A nanobody against a Coriobacteriaceae acyl carrier protein

A serine at the start of a helix is the landmark of this site: in acyl carrier proteins, this serine carries the phosphopantetheine arm. The target here is an acyl carrier protein from Coriobacteriaceae, or possibly one domain of it, and the binder is a nanobody of 112 residues. All structures and effects on binding described here are computed predictions, with no experimental measurement behind them.

Target sequence: MERTEMLEKVAEVAADVLGINQDDITEATTFDDLDADSLDRLQLVTAFEDEFDIEIPEDRLLAISSVGDALDAIEAAQEA

Starting nanobody: EVQLVESGGGLVQAGGSLRLSCVASGITLANGFLAWYRQPPGNERDWVATIYRSVPVYADSVKGRFTVSRDNAKNTLYLQMNSLEPEDTATYYCWDRKNAIWGQGTLVTVSS

Co-folded model of the target and the binder:
């Protein structure tokens, strides 16, 4: 999957989970910027895993703080 | 048959402790996204704690007092509740995200 297509899908999932508008979501967007608390972040990760049919390693889960981090984790899980 | 069954509720004095259990049958709880919710009398159901794989998260009102854990061998989710307060009085429910199922609940009453 191309990274730009992946970003669009991640943005859509994040908007749905957080109940926000996807228009301003970029790779640089952090989950702090989106007011995502720790429960929100677990919900996002599980939603990404479902959407992309992947399993993100636990140590990488704890390191995701931005949309770009999420894209990196998804790409790594798809290549494994 | 797929079900979740909570137990361990009861009457406890403020400052006391209880350990709740949620036993699953027909599904595995291993590495899943599992949660505890509670419904105080006359109120809506509130989130308490979640565990996903080995990563726990807690509502602010219970941090430092409650611990969520899972025993994969026993297919059981636990909630250790310490330093209980009357405001913790509620029916406690376990929830499994993958199968979208709830337990029937176990009542915890904390007396002052």

Residues are numbered sequentially along each chain, without an antibody numbering scheme. On the target, the landmark Ser38 leads into a helical face bearing Leu39, Leu42, Gln43 and Thr46, with Leu61 and Leu62 alongside. The acidic Glu49, Asp50, Glu55 and Glu58 border this surface.

The starting nanobody meets it mainly through CDR2, from Thr50 to Val57. In addition, Phe33 of CDR1 lies on the helical face, framework Trp47 rests on the target's Leu39, and Arg97 of CDR3 forms a salt bridge with the target's Asp50. Each step changes the running best, initially this design, and is compared with it. All changes are in the nanobody.

Step 1. Changing Phe33 to Leu and Val55 to Ile is expected to hurt binding. Leu33 touches the same target residues as the phenylalanine, Leu42, Gln43 and Thr46, while Ile55 adds the target's Leu61 to the valine's contacts with Glu58 and Leu62. The binder's Thr50 also reaches the target's Leu42. Leucine may cover the helix less fully than an aromatic ring, but this pair does not separate the two effects. The starting design remains the running best.

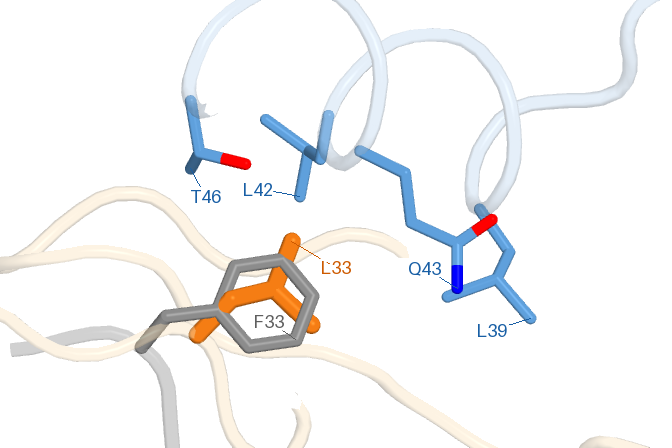
Phe33 to Leu beside target Leu39, Leu42, Gln43 and Thr46, with the old side chain in gray, the new one in orange and the target's residues in blue. Each close-up shows one of several predicted models, with close polar atoms joined by dashes; the discussion ignores those that don't recur across predictions.

Step 2. Ser54 to Asn with Val57 to Ile is expected to make little difference. Asn54 keeps the serine's hydrogen bond to the target's Glu58, adds one through its backbone and lies against that glutamate. Ile57 covers the target's Ser38, Leu39 and Leu42 as valine does, and extends to Leu62. The extra contacts bring no clear gain, and neither change is kept.

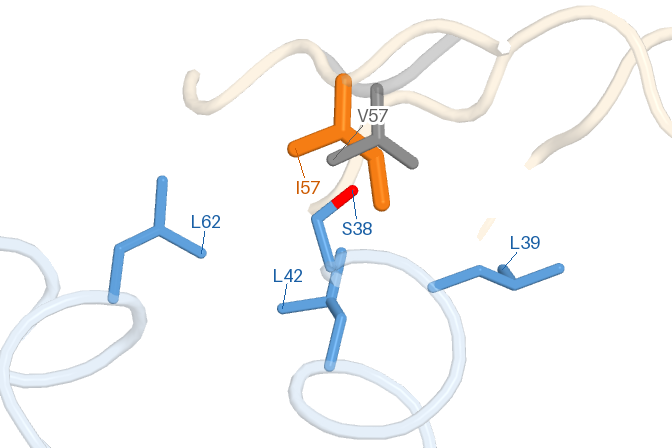
Val57 to Ile with target Ser38, Leu39, Leu42 and Leu62.

Step 3. Ser54 to Asn together with Val55 to Ile is expected to help. Ile55 retains the target's Glu58 and Leu62 and now reaches Leu42. Asn54 only grazes Glu58, to which the serine makes a hydrogen bond. An extra methyl group among the target's leucines is a plausible source of the gain, though the credit at this point belongs to the pair. Both changes enter the running best.

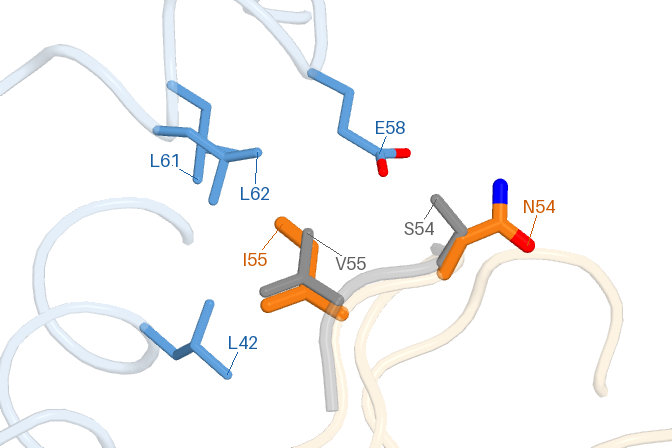
Val55 to Ile and Ser54 to Asn near target Leu42, Glu58, Leu61 and Leu62.

Step 4. On its own, Phe33 to Leu is expected to hurt badly. The leucine stays on the target's Leu42 and Thr46 but lets go of Gln43. Contacts in CDR2 suffer as well: Ile55 loses the target's Leu42, and Val57 loses Leu39. The broad ring seems to help seat the nanobody on the helix, which could also account for step 1. Phe33 stays.

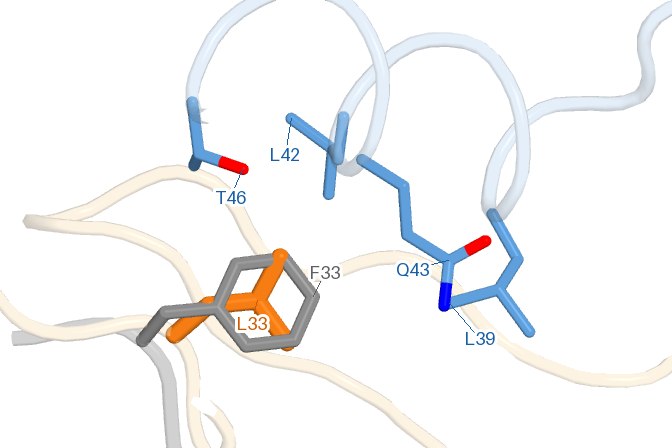
Phe33 to Leu against target Leu39, Leu42, Gln43 and Thr46.

Step 5. Replacing Arg53 with Tyr is expected to hurt. The arginine forms a salt bridge with the target's Glu49 and a hydrogen bond to the backbone of its Ile56. Tyrosine preserves that hydrogen bond and lies against the target's Pro57, Glu58 and Leu61, but has no charge to offer Glu49. The binder's Ile55 also loses touch with Glu58. On this acidic edge, added packing apparently cannot replace the ion pair, and the arginine is retained.

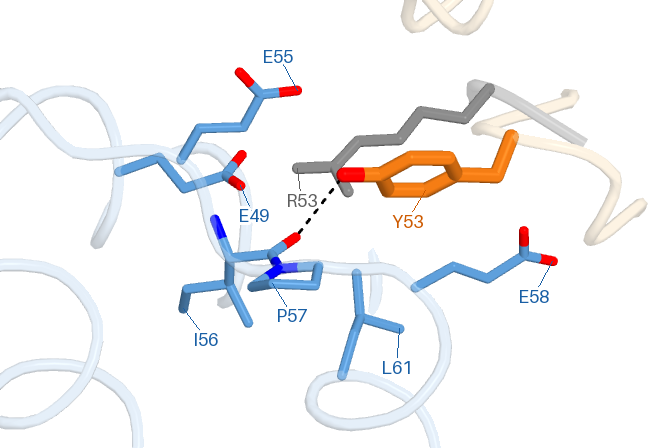
Arg53 to Tyr among target Glu49, Glu55, Ile56, Pro57, Glu58 and Leu61.

Step 6. Tyr52 to Met is expected to hurt binding. The tyrosine rests on the target's Leu42, Thr46 and Leu61 while hydrogen bonding to Glu49. Methionine keeps both leucines and finds Val45, but gives up Thr46 and the hydrogen bond. Elsewhere, the binder's Phe33 gains Leu39, Arg53 gains Glu58 and Ile55 loses Leu42. The position probably favors a side chain that serves both the nonpolar surface and its acidic border, so Tyr52 stays.

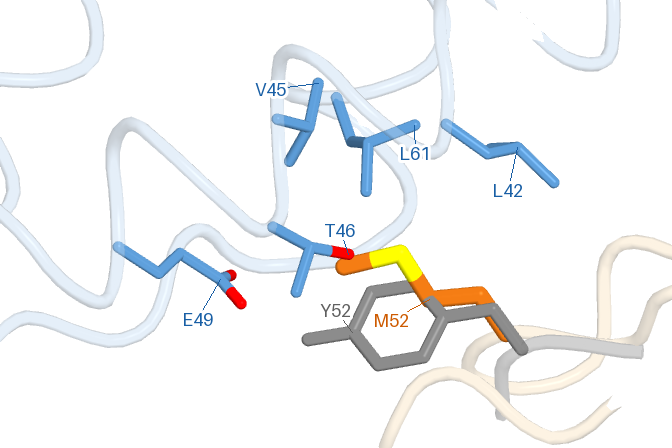
Tyr52 to Met with target Leu42, Val45, Thr46, Glu49 and Leu61.

Step 7. Changing Ala30 to Glu in CDR1 is expected to leave binding about the same. Neither residue makes a lasting contact with the target, which may be why an added negative charge is tolerated despite the acidic site. The change is not carried forward.

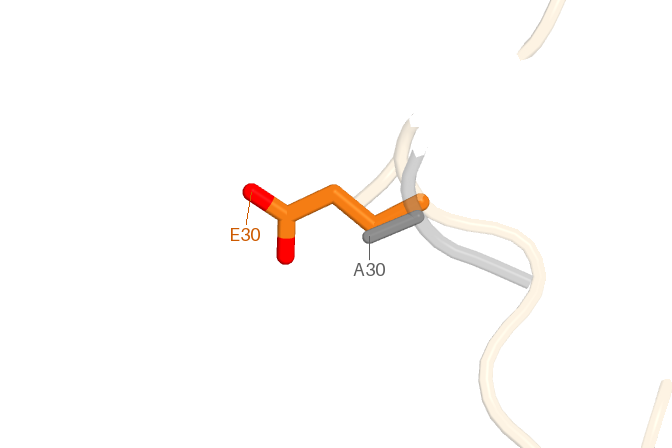
Ala30 to Glu, with no target residue close enough to be drawn.

Step 8. Leu29 to Ile, also in CDR1, is expected to help. The position has no consistent contact with the target before or after, so the contacts do not explain the gain. Isoleucine branches closer to the backbone and might alter how the loop sits, but that is conjecture. Ile29 joins the running best.

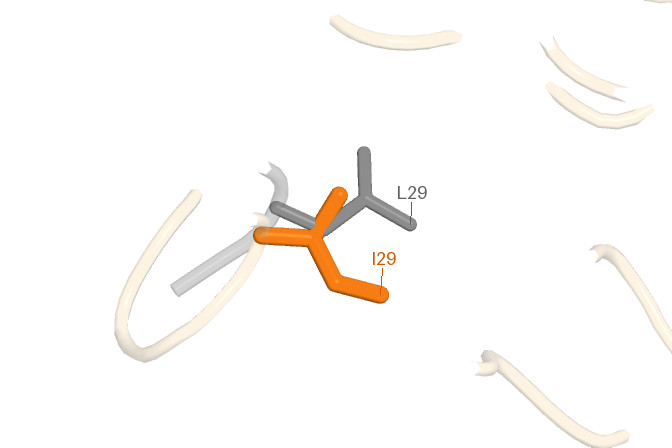
Leu29 to Ile, with no target residue near enough to appear.

Step 9. Combining Ala30 to Glu with Val57 to Ile is expected to have little effect. Glu30 again stays clear of the target, and Ile57 covers the same Ser38, Leu39 and Leu42 as valine. The binder's Arg53 comes to rest against the target's Glu55, while the binder's Ile55 slips off Leu42. These shifts may cancel or simply matter little, and the running best stands.

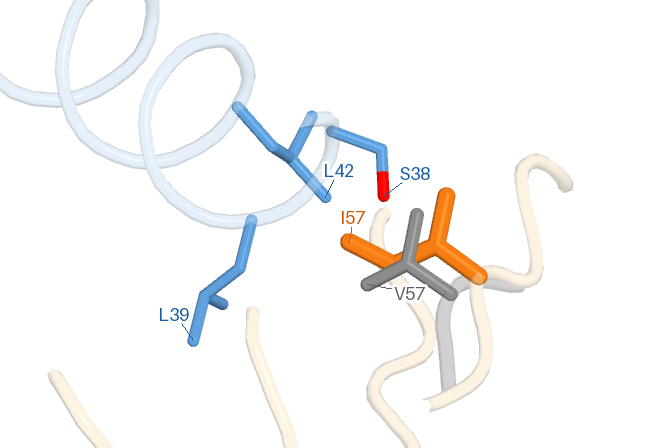
Val57 to Ile over target Ser38, Leu39 and Leu42.

Step 10. Asn99 to His, in CDR3, is expected to be roughly neutral. Neither side chain engages the target in a sustained way. The binder's Ile55 picks up the target's Leu61, without evident benefit, and Asn99 is retained.

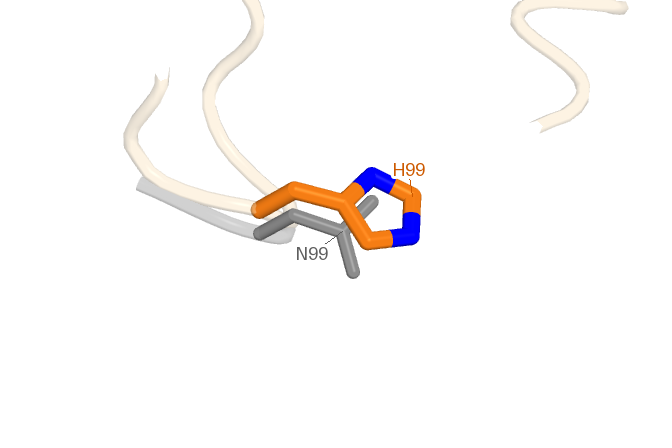
Asn99 to His, with no target residue within drawing range.

Step 11. Val57 to Ser is expected to hurt severely. The valine lies over the target's Ser38, Leu39 and Leu42, whereas the serine variant cannot be placed on the target with confidence, so its contacts are unknown. A small polar side chain would probably leave those leucines poorly covered. That reading fits the tolerance of isoleucine, which like valine is branched and nonpolar. The change is dropped.

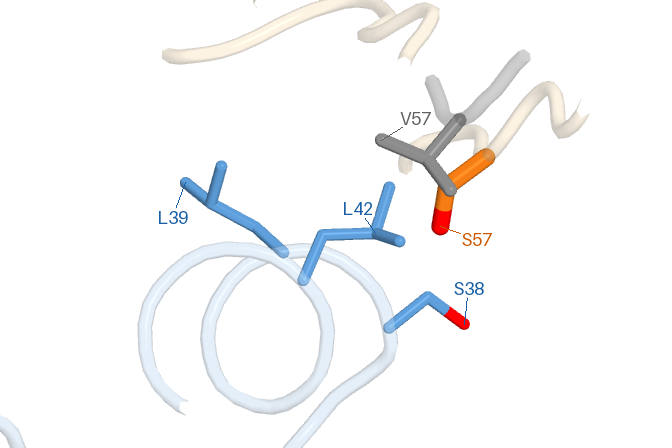
Val57 to Ser, shown with target Ser38, Leu39 and Leu42.

Step 12. Changing Arg53 to Asn and Arg97 to Asp is expected to hurt greatly. In the running best, Arg53 pairs with the target's Glu49 and bonds to the backbone of its Ile56, while Arg97 touches Thr46 and pairs with Asp50. The variant has no reliable modelled position on the target. Removing both positive charges and putting a negative one where it could repel Asp50 is a likely cause, although the share of each change is unknown. Both arginines stay.

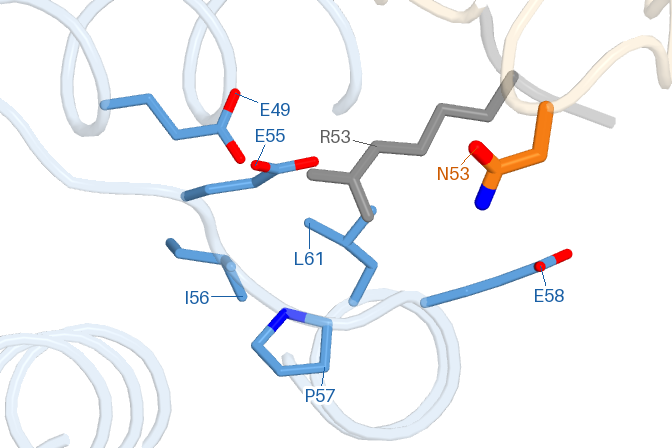
Arg53 to Asn, shown with target Glu49, Glu55, Ile56, Pro57, Glu58 and Leu61.

Step 13. Val57 to Ile alone is expected to make no appreciable difference. The isoleucine sits on the target's Ser38, Leu39 and Leu42, just as valine does. The binder's Arg53 gains packing and a salt bridge with the target's Glu55, and the binder's Ile55 loses Leu42. Even with a new ion pair there is no net advantage, so the running best keeps Val57.

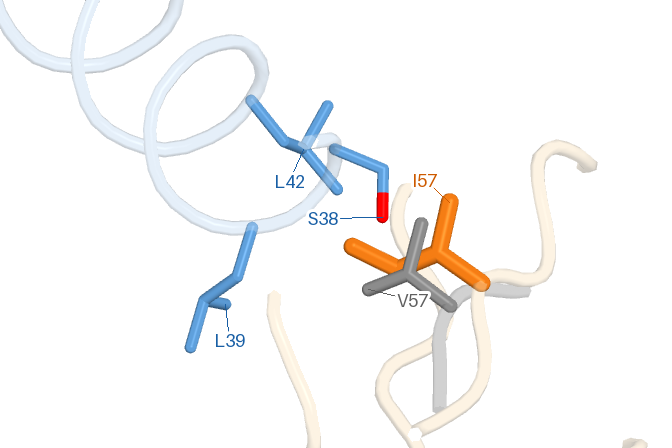
Val57 to Ile beside target Ser38, Leu39 and Leu42.

Step 14. Pro56 to Ile together with Val57 to Ile is expected to help. Position 56 of the binder makes no persistent target contact with either side chain, and Ile57 keeps Ser38, Leu39 and Leu42. Arg53 again lies against the target's Glu55 and forms a salt bridge with it, and Asn54 gains a backbone hydrogen bond to Glu58. Since Ile57 alone is neutral in step 13, the gain points to the change at 56, by itself or in combination. Removing proline's backbone constraint may let CDR2 settle more favorably. Both changes pass into the running best.

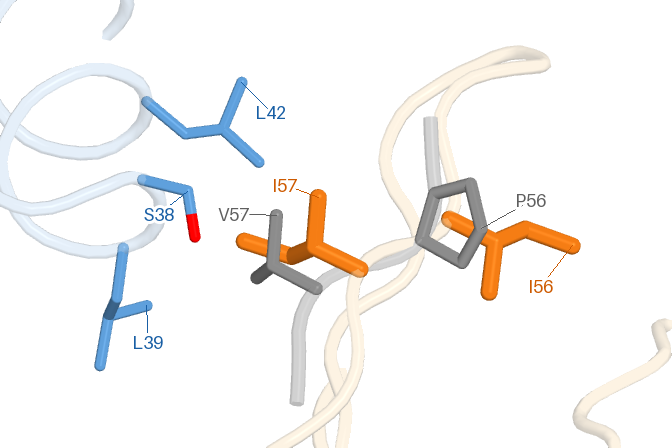
Val57 to Ile and Pro56 to Ile near target Ser38, Leu39 and Leu42.

Step 15. Swapping Arg53 for Lys is expected to hurt. Lysine keeps the packing and salt bridge with the target's Glu55 and the hydrogen bond to the backbone of its Ile56, but loses Glu49. Arginine's wide guanidinium group can probably span both glutamates where a single amino group cannot. As in step 5, the predicted loss accompanies a broken link to Glu49. Arg53 remains.

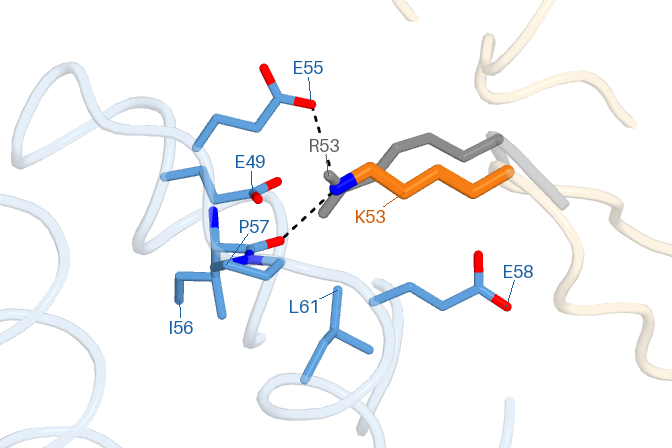
Arg53 to Lys among target Glu49, Glu55, Ile56, Pro57, Glu58 and Leu61.

Step 16. Returning Ile55 to Val is expected to hurt binding. Both side chains touch the target's Glu58 and Leu62, and the binder's Asn54 even gains packing against Glu58, so the contacts alone do not explain the loss. Isoleucine may simply fill the space better. This single change supports a contribution from Ile55 in step 3, and the isoleucine is kept.

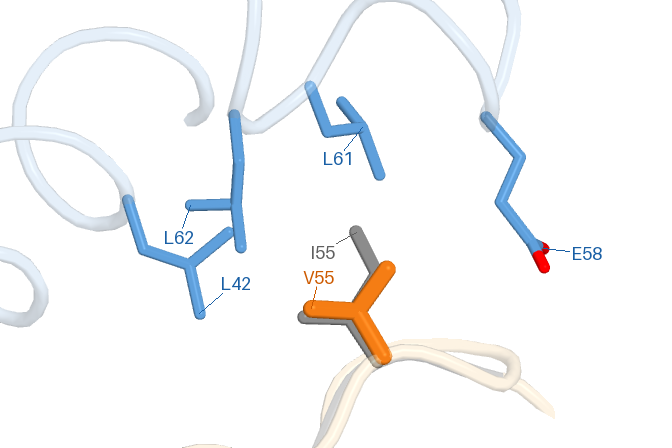
Ile55 to Val with target Leu42, Glu58, Leu61 and Leu62.

Step 17. Asn54 to Ser with Ile55 to Gln is expected to hurt a great deal. Ser54 reproduces the asparagine's hydrogen bonding to the target's Glu58, including the backbone bond. Gln55 touches Leu62 but no longer lies against Glu58. A polar amide in this nonpolar role is the likelier cause, though the two changes are not tested apart. Neither is adopted.

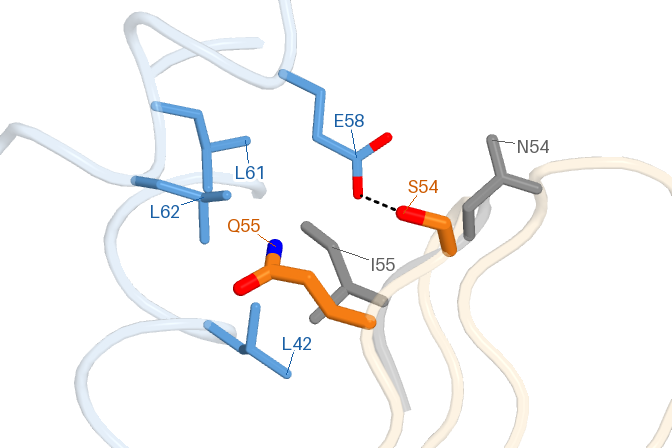
Ile55 to Gln and Asn54 to Ser near target Leu42, Glu58, Leu61 and Leu62.

Step 18. Changing Tyr52 to Thr and Arg53 to Ile is expected to hurt heavily. The original pair covers the target's Leu42, Thr46 and Leu61 and makes polar contacts with Glu49, Glu55 and the Ile56 backbone. No dependable binding arrangement emerges for the variant. Threonine is probably too short to stand in for the ring, and isoleucine cannot form salt bridges, so both links to Glu49 are presumably lost. The running best is unchanged.

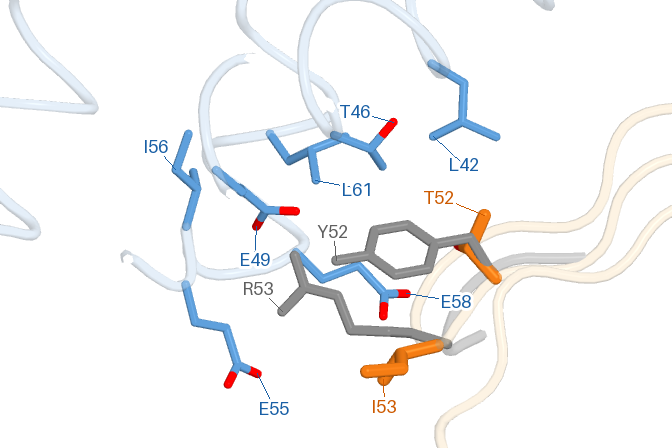
Tyr52 to Thr and Arg53 to Ile, with the variant laid onto the earlier design's pose beside target Leu42, Thr46, Glu49, Glu55, Ile56, Glu58 and Leu61.

Step 19. Ile55 to Tyr is expected to hurt sharply. The tyrosine keeps the target's Leu62 but loses Glu58, and the neighboring Asn54 loses its backbone hydrogen bond to that glutamate. The ring may be too bulky for the loop to sit closely. Taken with the valine and glutamine variants, this suggests that both size and nonpolar character matter here. Ile55 stays.

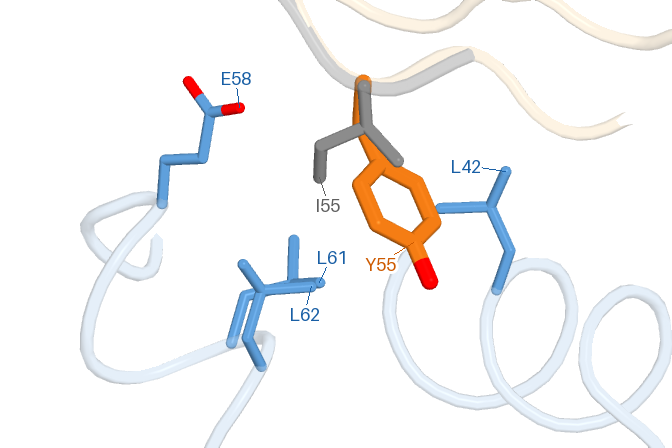
Ile55 to Tyr against target Leu42, Glu58, Leu61 and Leu62.

The best design overall is the one from step 14, which carries Leu29 to Ile, Ser54 to Asn, Val55 to Ile, Pro56 to Ile and Val57 to Ile. It is predicted to bind far better than the starting nanobody, and its interface is modelled with confidence.

Final nanobody: EVQLVESGGGLVQAGGSLRLSCVASGITIANGFLAWYRQPPGNERDWVATIYRNIIIYADSVKGRFTVSRDNAKNTLYLQMNSLEPEDTATYYCWDRKNAIWGQGTLVTVSS

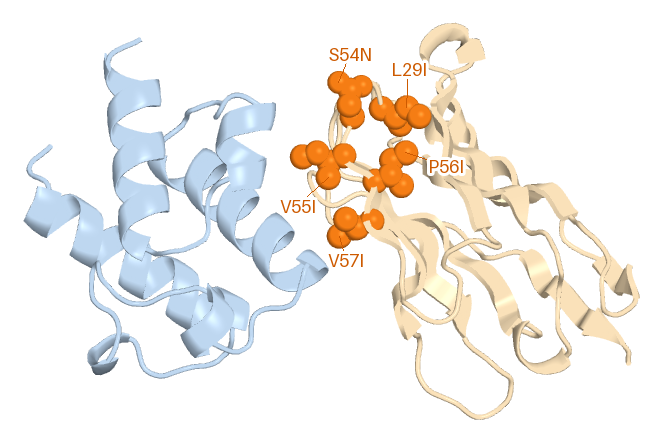
The whole final complex, with the target in pale blue, the binder in pale orange and the side chains that differ from the start as orange spheres.

Against this target, the predictions favor a binder that covers the exposed leucines with well-fitted nonpolar side chains. Aromatic Phe33 suits the target's Leu42 and Thr46, and Tyr52 covers these and Leu61 while hydrogen bonding to Glu49. Binder position 55 favors isoleucine against Glu58 and Leu62, and position 57 accepts valine or isoleucine over Ser38, Leu39 and Leu42. Framework Trp47 also covers Leu39, though no step tests it.

Along the acidic border, the predictions favor Arg53, which reaches the target's Glu49, Glu55 and Ile56 backbone together. Arg97 pairs with Asp50, though it is only changed alongside Arg53. Asparagine and serine at binder position 54 can both hydrogen bond to Glu58. Away from direct contact, Ile29 is favored, as is Ile56 in the company of Ile57, while the changes tried at 30 and 99 matter little.

The predictions argue against trading the ring at 33 or 52 for an aliphatic side chain, putting a smaller, bulkier or polar residue at 55, or placing serine at 57. They also disfavor giving up the link between Arg53 and the target's Glu49, even for a residue that keeps the positive charge or touches more of the target.